Nanobody mutations against a TIGR01244 family phosphatase

The target, a TIGR01244 family phosphatase from Acetobacteraceae: MTVSAQLSLDDFALLASQGVGLVINNRPDGEAIGQLTAADGKDAADRAGLAYRHIPVRLATLRPEEVDQFADAIDTAPGPVHAHCASGHRSALLWALSQIRRGRMSRQDASRWAQQHQVDLAAAFAWLDRQPT

The starting nanobody, numbered sequentially: QVQLVETGGGLVQPGGSLRLSCTASGFGISLYFMTWYRQAPGKQRELVAVIGVDGITTNYTDSVRGRFTISRDNTKNMVYLQMNSLKPEDTAVYYCNVLFRNSWGQGTQVTVSS

The two are predicted to dock like this:
Amino acid sequence: MTVSAQLSLDDFALLASQGVGLVINNRPDGEAIGQLTAADGKDAADRAGLAYRHIPVRLATLRPEEVDQFADAIDTAPGPVHAHCASGHRSALLWALSQIRRGRMSRQDASRWAQQHQVDLAAAFAWLDRQPT
Amino acid sequence: QVQLVETGGGLVQPGGSLRLSCTASGFGISLYFMTWYRQAPGKQRELVAVIGVDGITTNYTDSVRGRFTISRDNTKNMVYLQMNSLKPEDTAVYYCNVLFRNSWGQGTQVTVSS
Repeated sequence: MTVSAQLSLDDFALLASQGVGLVINNRPDGEAIGQLTAADGKDAADRAGLAYRHIPVRLATLRPEEVDQFADAIDTAPGPVHAHCASGHRSALLWALSQIRRGRMSRQDASRWAQQHQVDLAAAFAWLDRQPT
Repeated sequence: QVQLVETGGGLVQPGGSLRLSCTASGFGISLYFMTWYRQAPGKQRELVAVIGVDGITTNYTDSVRGRFTISRDNTKNMVYLQMNSLKPEDTAVYYCNVLFRNSWGQGTQVTVSS
């Protein structure tokens, strides 16, 4: 899985040329002036032959259903997954949370992954602590 | 702060070689497509090379294919560009970046002249 900042119209063809099969957009529409909308991103992905999912999140209001939708999108992807938000950070956190919730990583595994990838998981672990067992 | 610092540029004769280095700080590169761009005087910045997280999947602009090699070392948080068989048209400031990021470092100057 790869992550990035916000995509523009021309970026989808480049992702396809790199062998990406699915783009997941984790950014709510309208976070910034001039942001490519999910509708236009879907259209650009279709023209490039990429599957596209819009799973918008904000970490402050993240719901377990959104994490599970992200996990399902990865598991059913037709090829390598590229996820984006504003900077890529939300998308990286969503990946780690999805693997923990699916029982594929322990919290200790996620901490090792985070150290290896230099991702700050503090918000993700705080979120997990608030979830019902 | 996210920073990408390019080094290794210089003056070289046609047919020569240079190896550019890019050091990332403030984030880890291991989840990102990494890139080299270049900008010649009076021209727009252009994509030169892209490398995927596996360190194997690469793409190059046609004018450098077969002469330039992008590589990465995720443990050192570094990206490299090996430039062989250099031509005067390769003269530019070279920039390392995360793919689709619109913030740029100072770059490193490569000058190819007889």

All structures and binding outcomes here come from prediction, and none has been measured.

1. Phe27His with Gly28Leu, compared with the starting binder, produces much looser predicted binding. Both CDR1 positions originally graze the target's Gln118, and Gly28 also brushes His117. The candidate has no reliable placement, so we cannot separate the effect of a more polar ring from that of added bulk.

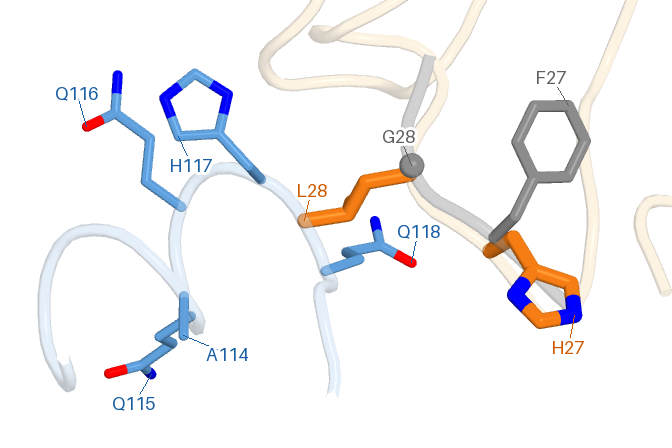
Phe27His and Gly28Leu, laid onto the earlier pose near target His117 and Gln118, with old side chains gray, new ones orange and target residues blue. Dashes in these pictures mark polar contacts in a single prediction; the text counts only contacts that most of the models share.

2. The Leu31Val, Phe33Tyr variant is predicted to engage the target far less strongly than the running best. In CDR1, Leu31 makes a backbone-to-backbone hydrogen bond with the target's Val3 and rests against Trp113 and His117. Phe33 nestles among target Thr2, Leu15, Gln18, Val20 and His82. The new pose is uncertain, but valine may reach too little, or tyrosine's hydroxyl may crowd that pocket.

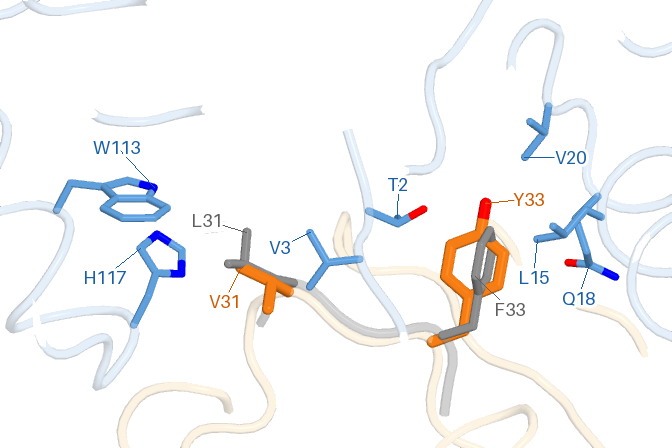
Leu31Val and Phe33Tyr with target Val3, Leu15, Val20 and Trp113.

3. After Val50Pro, the predicted affinity is lower. Val50, in CDR2, lies against the target's Gln18, and the candidate cannot be placed with confidence. Proline restricts the backbone and lacks an amide hydrogen, so it may distort this part of the binder.

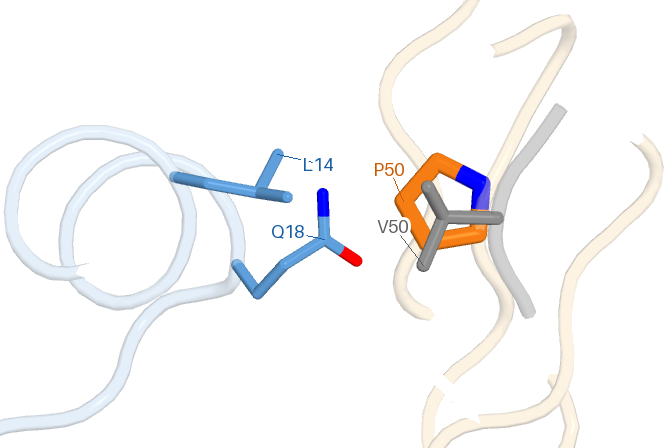
Val50Pro with target Leu14 and Gln18.

4. The binder bearing Leu31Ile and Tyr32Phe is expected to engage the target less tightly than the running best. Like Leu31, Tyr32 meets the target's Val3, and it also touches Ser4. Moving a branch and removing a hydroxyl look conservative, yet no dependable pose remains to show which matters.

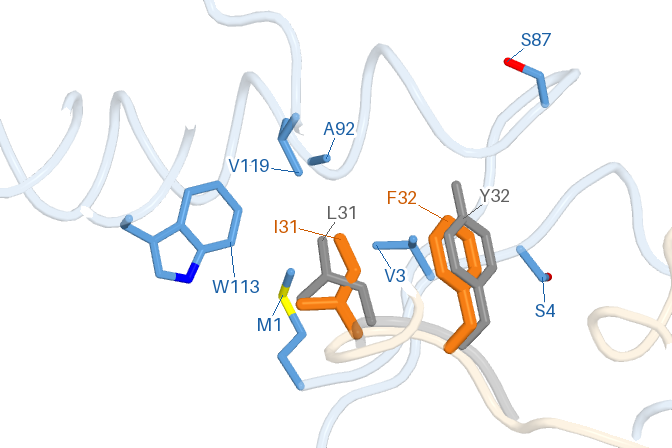
Leu31Ile and Tyr32Phe with target Val3, Ser4 and Trp113.

5. Phe100Leu produces looser predicted binding. This CDR3 phenylalanine covers the target's Leu7, Asp11, Leu14 and Leu15. The new contacts are uncertain, but leucine plausibly covers less of that surface while offering nothing to the acidic Asp11.

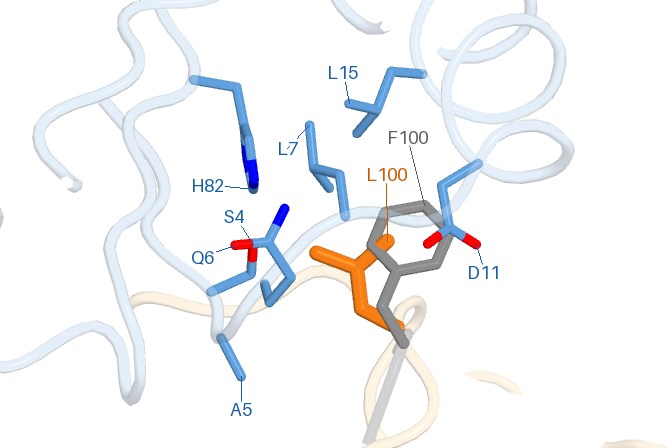
Phe100Leu with target Leu7, Asp11 and Leu15.

6. The Gly28Ser, Thr58Ala variant is predicted to engage the target more strongly, and it becomes the running best. Ser28 settles against the target's His117 and Gln118, which glycine only skimmed. In CDR2, Ala58 lightly touches target Gln18, where threonine had no steady contact. The binder's Ser30 loses its packing against His117 but keeps its hydrogen bond. The fuller contact at 28 may explain the gain, though neither mutation is tested alone.

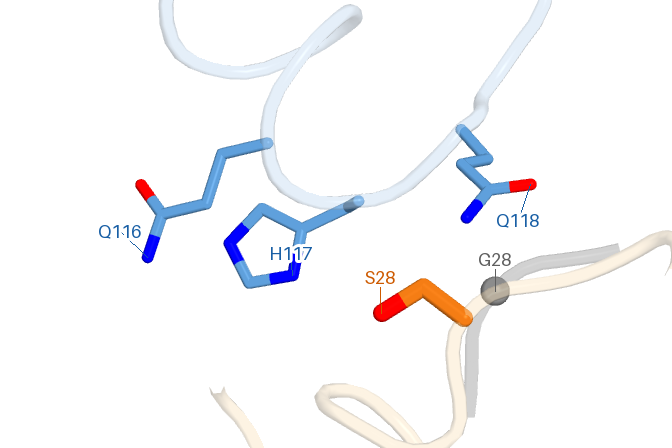
Gly28Ser with target Gln116, His117 and Gln118.

7. After Phe33Tyr and Ile51Phe, the predicted affinity is much lower, with no trustworthy pose. Ile51, in CDR2, only brushes the target's Gln18, and a ring there might disturb the binder itself. Tyr33 has now appeared in two large losses, which casts suspicion on it without isolating it.

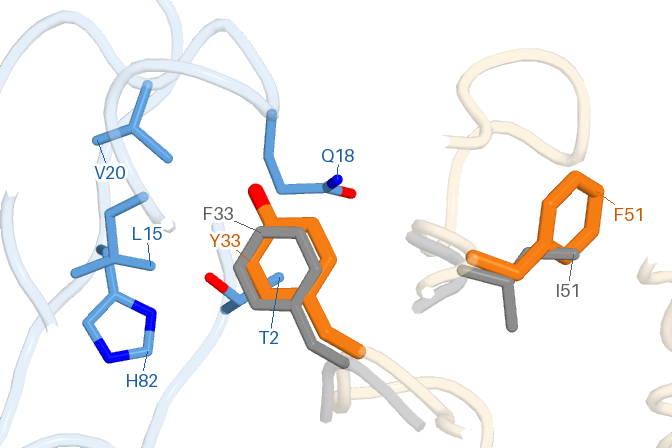
Phe33Tyr and Ile51Phe with target Thr2, Leu15, Gln18, Val20 and His82.

8. The binder bearing Ser30Asn and Phe33Thr is modelled as engaging far less tightly than the running best, and its placement is unclear. Asparagine may not reproduce Ser30's hydrogen bond to the target's His117, while threonine is probably too small to fill the pocket around Phe33.

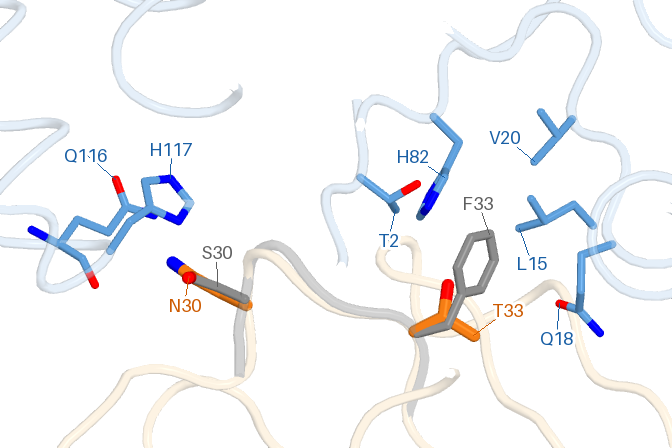
Ser30Asn and Phe33Thr, laid onto the earlier pose near target Leu15, Val20, His82 and His117.

9. Phe27Leu produces looser predicted binding than the running best. Leucine grazes the target's Gln118 just as phenylalanine does, so the contacts do not explain the drop.

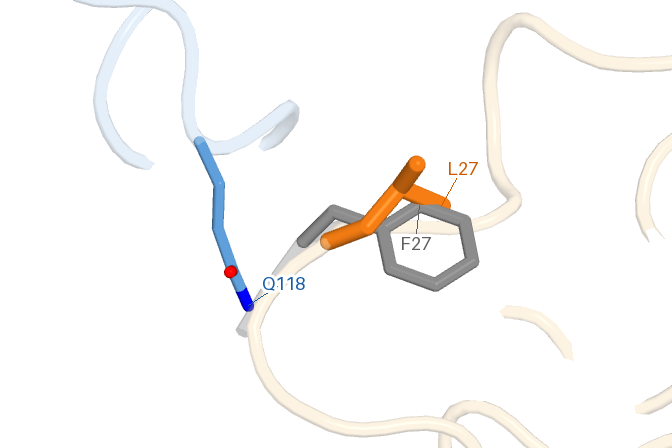
Phe27Leu with target Gln118.

10. The Ser28Leu, Phe33Asn variant is predicted to engage the target far less strongly, and it has no well-defined pose. Leucine may be too bulky where Ser28 meets the target's His117 and Gln118. Asparagine puts a small polar amide where a ring met target Leu15 and Val20. Either could be costly.

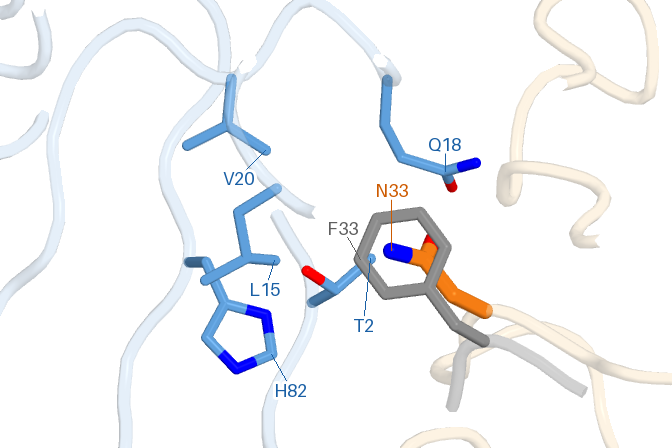
Phe33Asn with target Thr2, Leu15, Gln18, Val20 and His82.

11. After Ala58Leu and Phe100His, the computed affinity is much lower. Leucine adds bulk at a glancing contact with the target's Gln18. Histidine, less hydrophobic than phenylalanine and usually uncharged, may serve neither the target's leucines nor Asp11 well. With the pose unresolved, both explanations stay tentative.

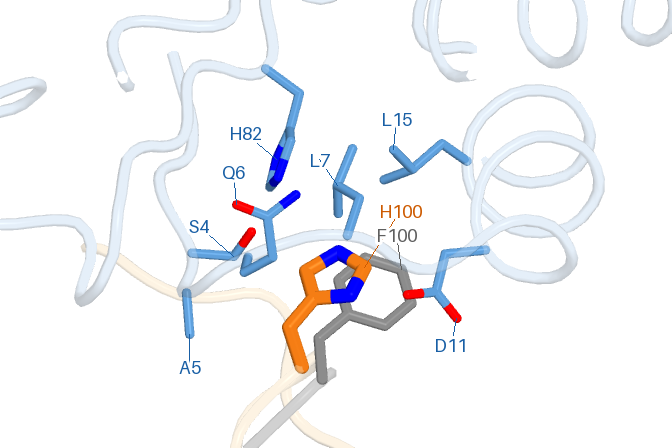
Phe100His, laid onto the earlier pose near target Leu7, Asp11 and Leu15.

12. The binder bearing Ser28Gly and Phe33Leu is expected to engage far less tightly than the running best. Gly28 again only skims the target's His117 and Gln118. Leu33 keeps target Thr2 and Gln18 but loses Leu15, Val20 and His82, suggesting that hydrophobicity without the ring's size is insufficient. New contacts, from the binder's Val50 to Leu14 and its Gly52 backbone to Gln18, do not compensate. Both mutations shed contacts, so both may contribute.

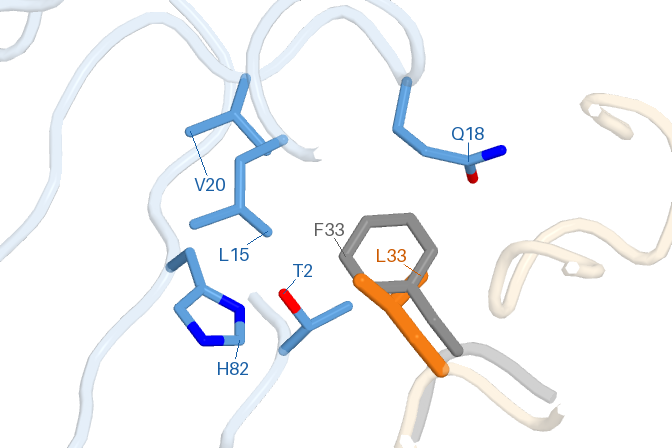
Phe33Leu with target Thr2, Leu15, Gln18, Val20 and His82.

13. Ser30Gly with Phe33Asp produces much looser predicted binding, without a credible pose. Glycine removes the hydroxyl available to bond with the target's His117. Aspartate would bring a charge into Phe33's largely nonpolar pocket, where shedding water is expensive.

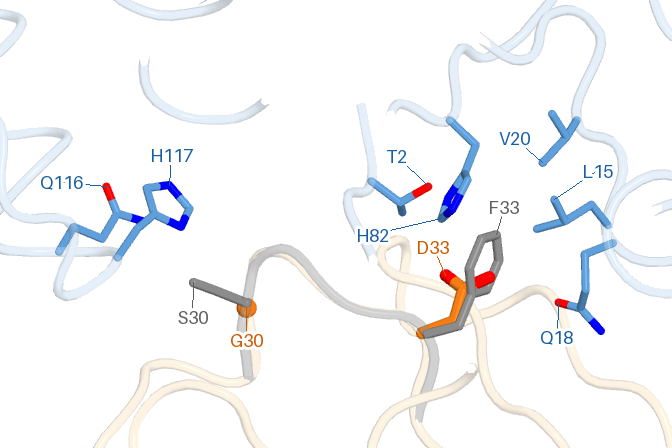
Ser30Gly and Phe33Asp, laid onto the earlier pose near target Leu15, Val20, His82 and His117.

14. The Phe100Lys variant is predicted to engage the target far more strongly, and it becomes the running best. Lysine gives up the ring's contacts with target Leu14 and Leu15 and lies along Ser4, Ala5, Leu7 and Asp11. It forms a salt bridge with Asp11 and a hydrogen bond to Ser8, while the binder's Val50 picks up Leu14. This single mutation suggests that the site rewards a long, positively charged side chain, which phenylalanine, leucine and histidine do not supply.

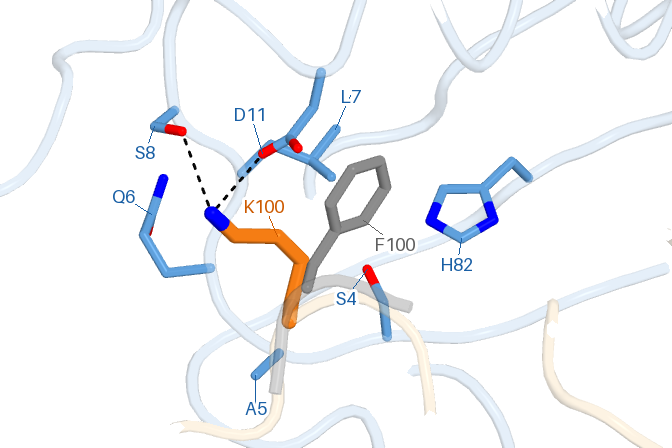
Phe100Lys with target Ser4, Ala5, Leu7, Ser8 and Asp11.

15. After Phe27Leu and Val50Ile, the predicted affinity is higher, and both mutations join the running best. The backbone of Leu27 now hydrogen-bonds to the target's Gln118. Ile50 keeps valine's contacts with target Leu14 and Gln18, perhaps fitting more snugly with its extra carbon. Phe27Leu alone was unfavorable in candidate 9, which hints that Ile50 helps, but that binder also lacked Lys100, so the credit stays unassigned.

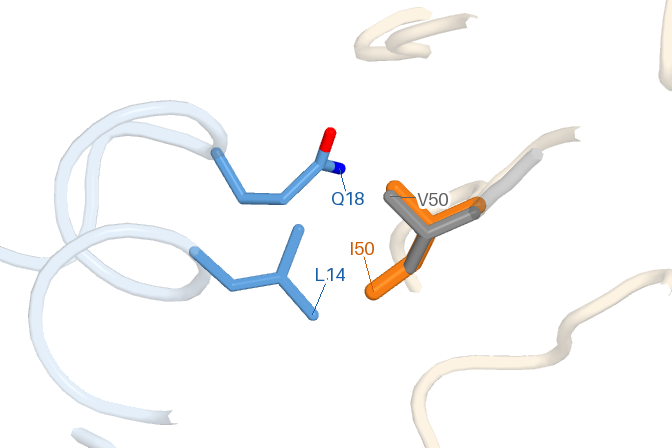
Val50Ile with target Leu14 and Gln18.

16. The binder bearing Leu31Phe and Leu99Val is modelled as engaging far less tightly than the running best. Phe31 keeps the backbone bond to the target's Val3 and the contact with Trp113, but exchanges His117 for Trp95. In CDR3, Val99 still brushes target Ser4 but no longer reaches Leu14 or Leu15. The binder's Ser28 gains a hydrogen bond to His117, yet both it and Leu27 lose their hold on Gln118. The larger ring may shift CDR1, although the shorter residue at 99 could also matter.

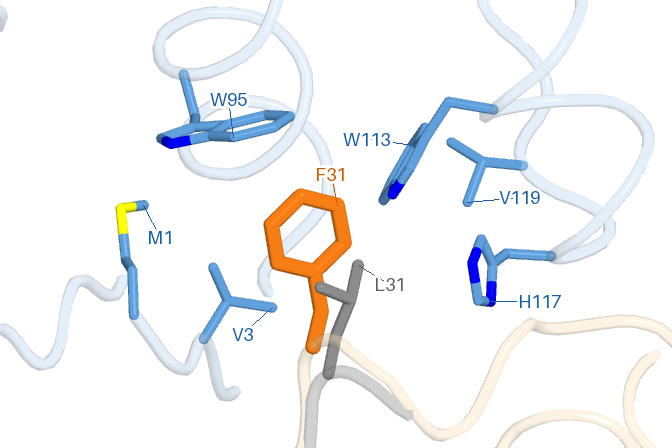
Leu31Phe with target Val3, Trp95, Trp113 and His117.

17. Leu27Phe with Ile51Leu produces much looser predicted binding. Phe27 retains the backbone hydrogen bond to the target's Gln118, so that bond does not require leucine, and Leu51 grazes Gln18 as isoleucine does. The binder's Asn59 loses its hydrogen bond to the backbone of target Ser17. That may reflect a small shift in CDR2, but the contacts only partly explain so large a drop.

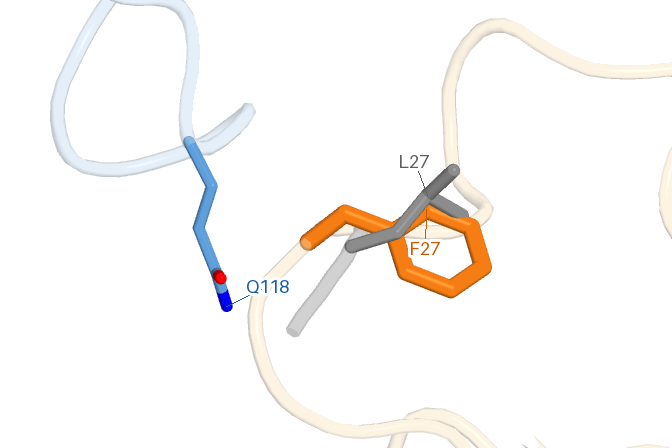
Leu27Phe with target Gln118.

The best design overall is candidate 15, carrying Phe27Leu, Gly28Ser, Val50Ile, Thr58Ala and Phe100Lys. It has a confidently modelled interface and is predicted to bind far more tightly than the starting nanobody.

Its sequence: QVQLVETGGGLVQPGGSLRLSCTASGLSISLYFMTWYRQAPGKQRELVAIIGVDGITANYTDSVRGRFTISRDNTKNMVYLQMNSLKPEDTAVYYCNVLKRNSWGQGTQVTVSS

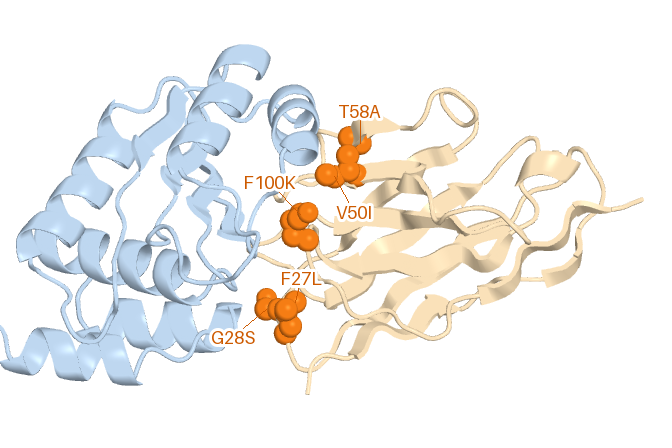
The whole final complex, with the target pale blue, the binder pale orange and the side chains that differ from the start as orange spheres.

For this target, the predictions most clearly favor lysine at binder position 100, pairing with target Asp11 and Ser8. They also favor keeping Phe33 in the pocket formed by target Thr2, Leu15, Gln18, Val20 and His82. Every candidate that replaces this ring fares far worse, though each carries a second mutation.

Elsewhere in CDR1, the favored binder has serines at 28 and 30 beside the target's His117, a backbone bond from Leu27 to Gln118, and Leu31 bonding to the Val3 backbone while resting on Trp113. Along the target helix bearing Leu14, Ser17 and Gln18, it places the aliphatic Leu47 and Ile50 against Leu14, with Thr57 and Asn59 supplying hydrogen bonds to Gln18 and Asn59 another to Ser17.

The predictions argue against proline at 50 and leucine at 100. On the weaker evidence of paired mutations, they also discourage bulk at 28, smaller or more polar residues at 33, and replacing Leu31 or Ile51, even with a close chemical relative.